Tuning a nanobody against a DUF2461 protein

The target is a DUF2461 domain-containing protein from Bacteroidales, possibly a single domain of it. The site is a largely helical surface with adjoining loops, where acidic side chains lie among hydrophobic ones.

Target sequence: MKSYSNISEILAFLSQLQANNNRPWFMQHKAQYDALRQAWEHDMERLIELMAQVDDQVCGLNVKNCVYRIYRDVRFSNDKSPYKNYFSGVLGKGGRHTKLSCYYVHFQPGNIILGGGIWCPDRPVLDKLRSLIDAEPDEFLKAVQPALDAGYQWDSDSLKRVPKGFDAAHPMARFLKMKEYLLLKRCPASYLDVDDWVARVAASLPVLKPMHDFLNYVFDDD

Starting nanobody, 118 residues: QVQLVESGGGLVRPGGSLRLSCAASGSISRFSAMGWYRQAPGKQRELVARIYALGVKRYADSVKGRFTISRDNAKNAVYLQMNSLKPEDTAVYYCNARDSYDRSKDYWGQGTQVTVSS

Predicted starting complex, target first:
Amino acid sequence: MKSYSNISEILAFLSQLQANNNRPWFMQHKAQYDALRQAWEHDMERLIELMAQVDDQVCGLNVKNCVYRIYRDVRFSNDKSPYKNYFSGVLGKGGRHTKLSCYYVHFQPGNIILGGGIWCPDRPVLDKLRSLIDAEPDEFLKAVQPALDAGYQWDSDSLKRVPKGFDAAHPMARFLKMKEYLLLKRCPASYLDVDDWVARVAASLPVLKPMHDFLNYVFDDD
Amino acid sequence: QVQLVESGGGLVRPGGSLRLSCAASGSISRFSAMGWYRQAPGKQRELVARIYALGVKRYADSVKGRFTISRDNAKNAVYLQMNSLKPEDTAVYYCNARDSYDRSKDYWGQGTQVTVSS
């Protein structure tokens, strides 16, 4: 099977967009953007379908609720460039606004990221995550090991000291200090320069599922 | 030392309910988790439900929606409400608690028999 979108063409366009990041240039190249975006979103629909076969949280997702728009929110930035230089999306229950540990893809020139986890949980959720890791250290380590073996790496903001209520010498201190639980894999552009990049991504992301299953216990109610 | 004492097992018809109780010696701060495992004849012991701090809970897929675990911190006790019981739920149910200071150390009760039969 062959992907509809060509990642090299998307990355080349995004490089040009970054170098010419203004509305007149974007509107002049709108037809090219629309074609690349439409092909990419079609492939993201297929990625959703493949991932739904291995993770129920992905079932029935609408691609438009999973992908981020090209427009930047510049209200609080010194950089007023109106457009992102990346395509990205979240595969999680309820789409990109999900609170669960879920999957993330990010296609940017020089910065291809596959990954997932729980990004910036609020304090009550973070406290529950820490209590679960404290109580089940071996299961946590087992749950994250497949992703680590596959080249995913922790990319989590962390406290300098263990949170109040835990011993500084706690064997899980590294993870209790984390303010979020993110495993990310940075890939060279050549990784997705294949006939079917969707299949390759769908083969990689499921190693994150054991981590999602473990962390998502904090959202299970009776 | 630490002792766990289960109660509430018995014989019940399919579709019936039972409530298991487990009382533990020691303070509530001694255990980071409490819960229930079960073992049917010829099978390995399997997790049924665990409860952690802050109300975090785990359930086996086979019991989700039918069983509810709860903890009474004042009584240092854990309970398992078992509804819509099936013959497959027939097993010895063991109370389990995990040490707060040594996460490799678990404590086990003697077990209580649950039999679901017509």

Every binding verdict here rests on computed assessments of predicted structures, with nothing measured. Numbering runs sequentially along each chain, not by an antibody scheme, and mutations always belong to the binder. Each variant is built from and compared with the current lead, initially the starting nanobody.

The first variant is R58V, in CDR2. In summary, the prediction is a large setback. The binder's R58 forms salt bridges with target E136 and E139 and rests against Y217. With valine there, the nanobody cannot be placed reliably, plausibly because a short, uncharged side chain cannot engage the glutamates.

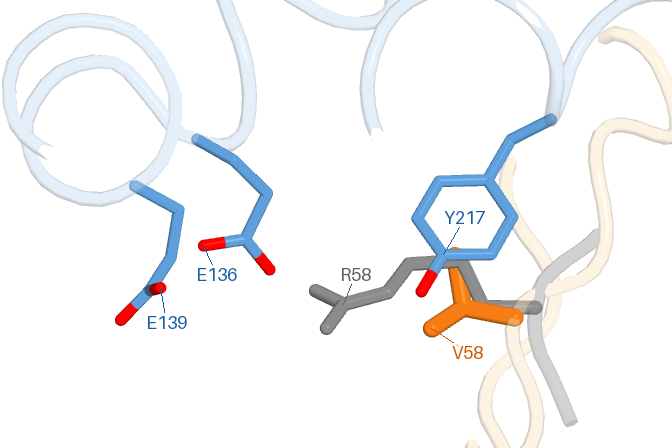
R58V near target E136, E139 and Y217, with the old side chain gray, the new one orange and target residues blue. The close-ups each come from a single predicted structure, whose polar contacts are dashed; the description keeps to bonds found in a majority of the models.

The predicted consequence of S32K/R50K/R58I is weakened binding. In CDR1, K32 stays against target A135 and adds a salt bridge to D134. In CDR2, K50 preserves the bridge to target E136, while I58 touches target Y217 but gives up the bridges to E136 and E139. Binder V56 gains contact with target Y217, but binder R98 loses its hydrogen bond to the target's A135 backbone. The losses apparently outweigh the gains, though no mutation can be blamed alone.

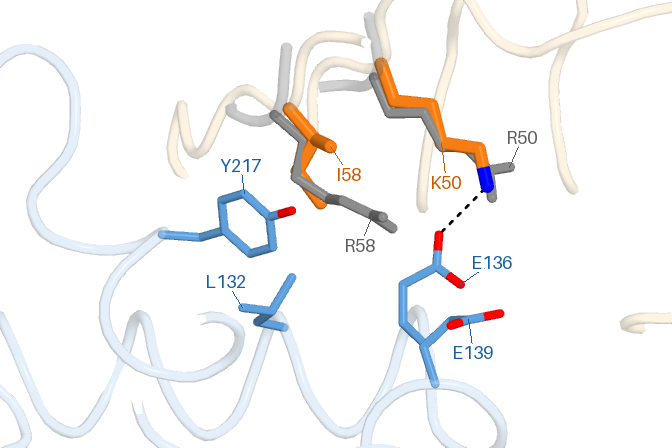
R58I and R50K beside target L132, E136, E139 and Y217.

R58N yields a binder predicted to grip the target far less firmly than the current lead. No dependable pose emerges. Asparagine is polar but short and neutral, suggesting that polarity alone cannot replace arginine's reach and charge.

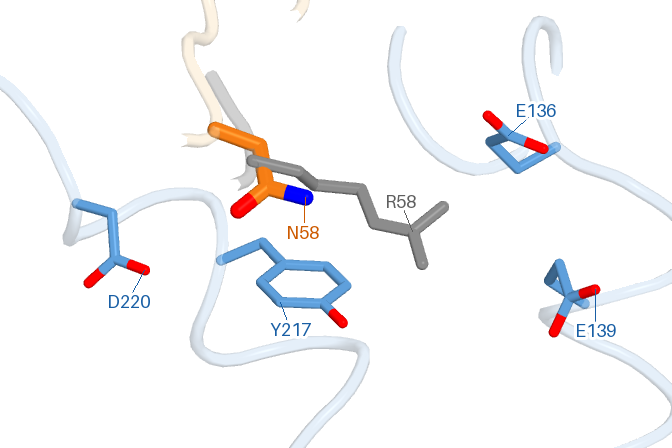
R58N with target E136, E139, Y217 and D220.

The computed outcome of V56T/R58Y/R103K is a large loss of binding. In the lead, CDR2's V56 lies against target K128 and V218, while CDR3's R103 forms a salt bridge with target D134 and touches P137. The variant's placement is uncertain, so its contacts cannot be read. Losing R58 is a likely contributor, given the single mutations there.

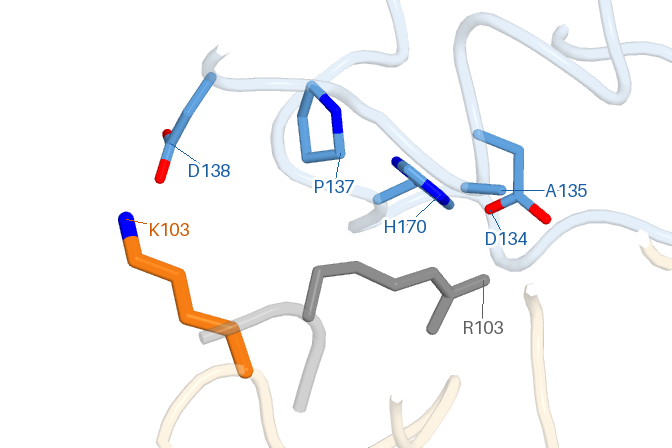
R103K, laid onto the earlier design's pose, near target D134, A135, P137, D138 and H170.

After S32A, the binder is expected to gain affinity over the current lead. Serine and alanine both sit against target A135, so the contacts do not explain the gain. Shedding a hydroxyl beside a nonpolar methyl group may help. This variant becomes the lead.

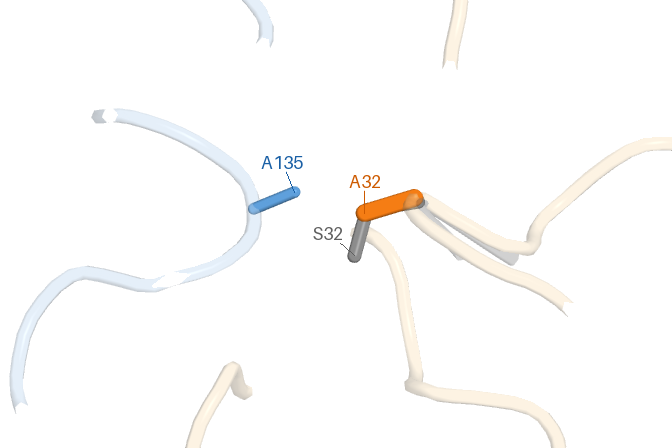
S32A next to target A135.

Carrying V56K, the binder is predicted to bind far worse than the current lead. Valine offers a compact nonpolar surface to target K128 and V218, whereas the lysine variant finds no convincing pose. A long, positive side chain may crowd this spot or be repelled by K128.

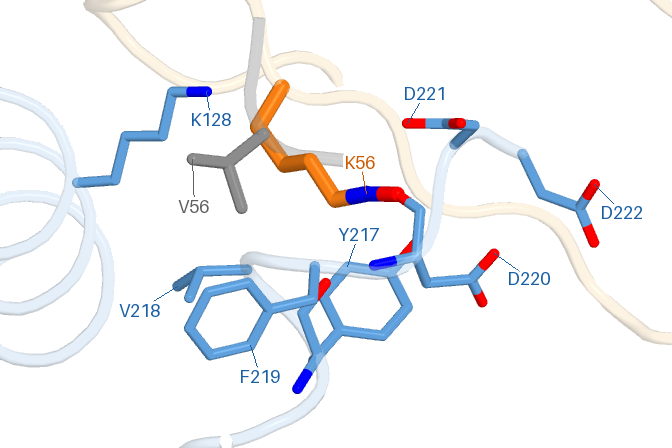
V56K with target K128 and the stretch from Y217 to D222.

For Y101S/D102S/S104R, in CDR3, the modelled result is an improvement. None of the old residues holds a steady contact with the target. Now S101 hydrogen-bonds to the backbone and side chain of target D134 and to H170, and rests against P137. Binder S102 meets target H170, while R104 only grazes target D138. The loop's roles shift too: S100 gains a hydrogen bond to target D134 as R103 lets go of it. Smaller residues may let the loop approach more closely, but the credit belongs to the set, which is carried forward.

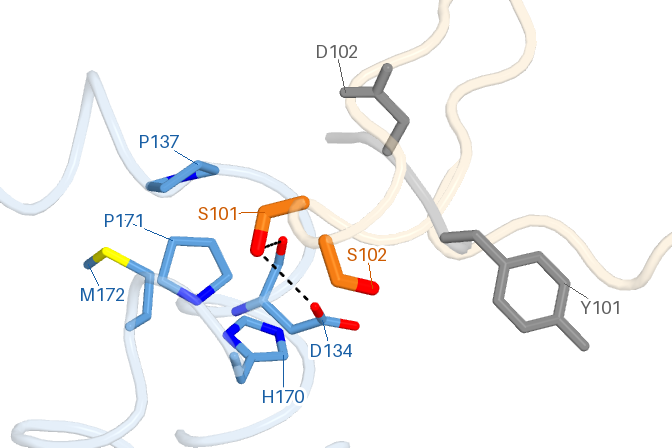
Y101S and D102S, with the old binder laid onto the new pose, near target D134, P137, H170, P171 and M172.

The expected consequence of Y52R/R58N/S102H is greatly weakened binding. In the lead, CDR2's Y52 covers target L132, A135 and E136 and hydrogen-bonds to E136. The variant replaces that ring, the serine touching target H170, and R58, which by now also hydrogen-bonds to target Y217. No reliable complex results. R58N is damaging alone, so this says little about its companions.

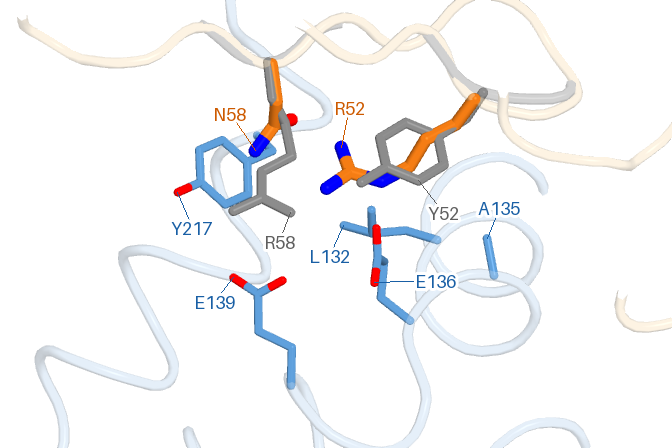
Y52R and R58N, overlaid on the earlier design's pose, with target L132, A135, E136, E139 and Y217.

A53Q/L54A/V56T, in CDR2, yields a binder modelled to hold the target more firmly than the current lead. Position 53, previously without steady contact, now hydrogen-bonds through its backbone to target S131. So does A54, which keeps leucine's contact with target K128 but drops D127. T56, shaped much like valine, stays against target Y217 and V218 and leaves K128. Because the new bonds to S131 use the binder's backbone, the benefit may come from how the loop sits. In CDR3, S100 also gains a hydrogen bond to target H170. All three mutations join the lead.

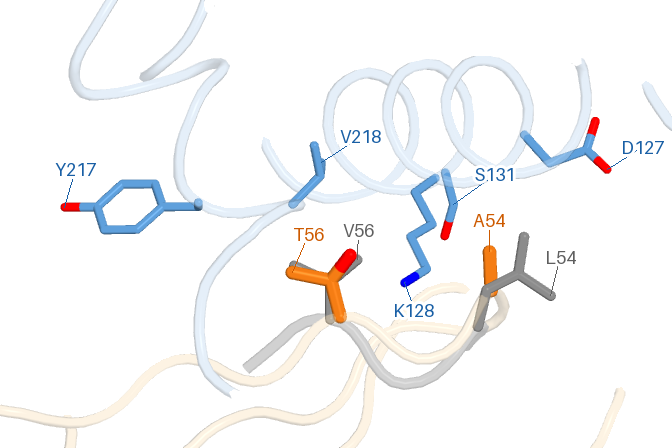
L54A and V56T among target D127, K128, S131, Y217 and V218.

The predicted outcome of R50Y/Y52M/S100D is a steep loss of binding. The variant, which has no trustworthy pose, removes the groups through which binder R50 and Y52 bond to target E136. It also puts a negative charge where S100 bonds to target D134. Each change plausibly suits this acidic surface poorly, but their effects cannot be separated.

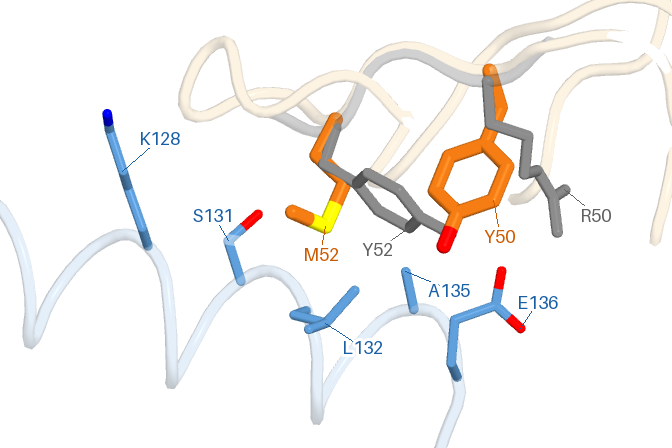
Y52M and R50Y, laid onto the earlier design's pose, beside target K128, S131, L132, A135 and E136.

After S101Y/S102A/R103E, the binder shows a large drop in computed affinity. Y101 keeps a backbone-to-backbone bond with target D134 and spreads over P137, H170, P171 and M172, but serine's other hydrogen bonds vanish. A102 leaves target H170 and merely brushes P171, and position 103 has no steady contact before or after. Broader contact seemingly fails to replace the polar network, and the added negative charge may also hurt.

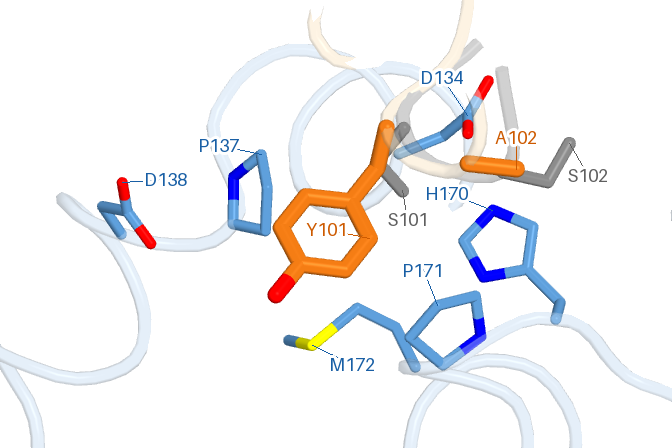
S101Y and S102A with target D134, P137, D138, H170, P171 and M172.

Carrying R50Y/K57V/Y59L, the binder is expected to bind much worse than the current lead. Y50 only skims target E136, where arginine forms a salt bridge, and binder S101 loses a hydrogen bond to target D134. Binder positions 57 and 59 have little or no contact in either design, making R50Y the likeliest cause, though it is not tested alone.

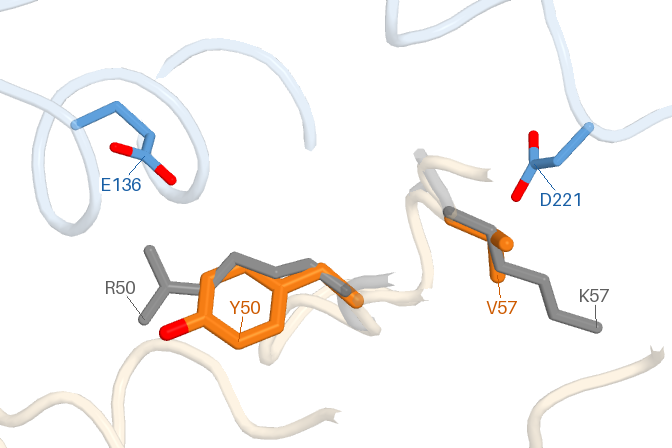
K57V and R50Y near target E136 and D221.

For Y52R/K57M/S100Q, the prediction amounts to a major setback. Binder K57 is peripheral, but Y52 lies across the target helix and S100 bonds to target D134 and H170. The variant cannot be positioned with confidence. Losing the ring or enlarging the serine could each disturb the fit, so an arginine near acidic residues is no guarantee of benefit.

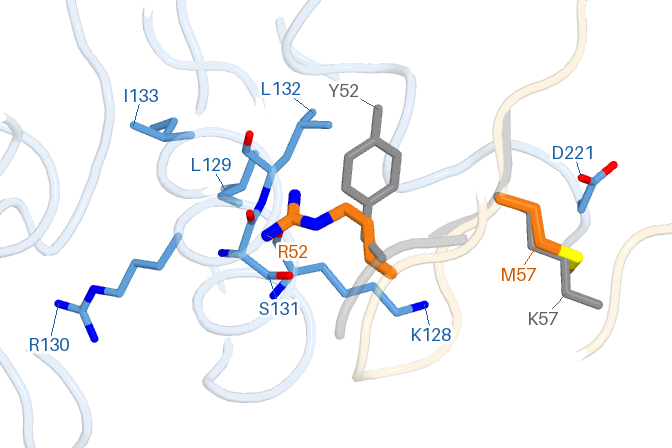
Y52R and K57M, overlaid on the earlier design's pose, with target K128 through I133 and D221.

The modelled consequence of R58N, now made in the updated lead, is severely weakened binding. This time the contacts can be read: N58 scarcely reaches target Y217, and the salt bridges to E136 and E139 are gone. Binder S100 and S102 also lose target H170, suggesting that R58 helps seat the wider interface.

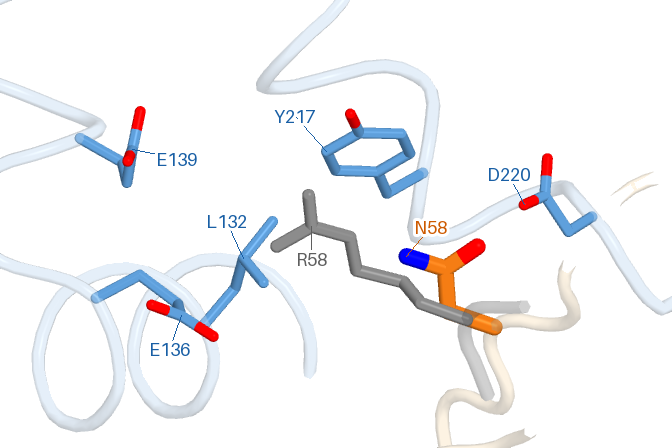
R58N beside target L132, E136, E139, Y217 and D220.

R58W/Y59H/S100Y yields a binder with a far weaker predicted grip than the current lead. No credible pose is found. Binder Y59 has no steady contact to lose, so the likelier causes are the missing charge at 58 and a bulky ring where S100 meets target D134 and H170.

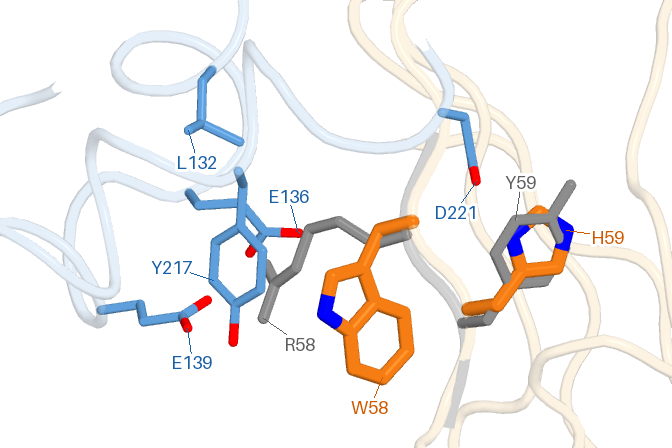
R58W and Y59H, laid onto the earlier design's pose, near target L132, E136, E139, Y217 and D221.

The best design overall carries S32A/A53Q/L54A/V56T/Y101S/D102S/S104R. It is predicted to bind far better than the starting nanobody, and its interface is modelled with confidence.

Final sequence: QVQLVESGGGLVRPGGSLRLSCAASGSISRFAAMGWYRQAPGKQRELVARIYQAGTKRYADSVKGRFTISRDNAKNAVYLQMNSLKPEDTAVYYCNARDSSSRRKDYWGQGTQVTVSS

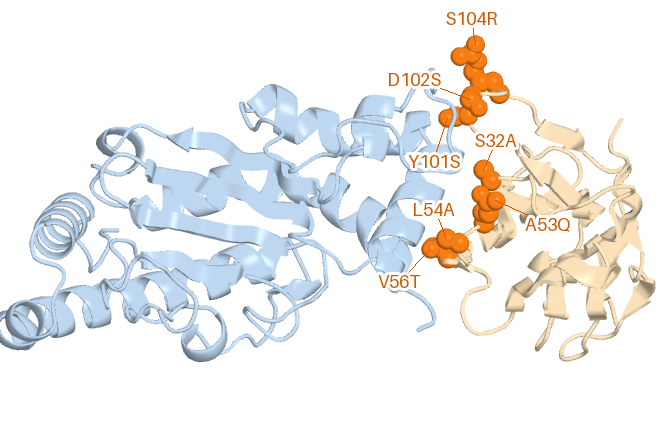
The whole final complex, with the target pale blue, the binder pale orange and side chains that differ from the start as orange spheres.

The predictions favor a binder that surrounds target E136 with arginines at 50, 58 and 98. The evidence is strongest for R58, which also engages target E139 and Y217; R98 is never varied. Along the target helix, they favor tyrosine at binder position 52 over L132 and A135, alanine at 32 against A135, and a backbone at 53 and 54 that can bond to S131. Binder position 56 suits a compact, uncharged residue such as threonine or valine beside target Y217 and V218. In CDR3, small polar serines at 100 to 102 fit against target D134 and H170.

The predictions disfavor replacing R58 or placing lysine at 56. On the less direct evidence of combined mutations, they also argue against tyrosine at 50, losing the ring at 52, acidic or larger residues at 100, and a bulky aromatic at 101.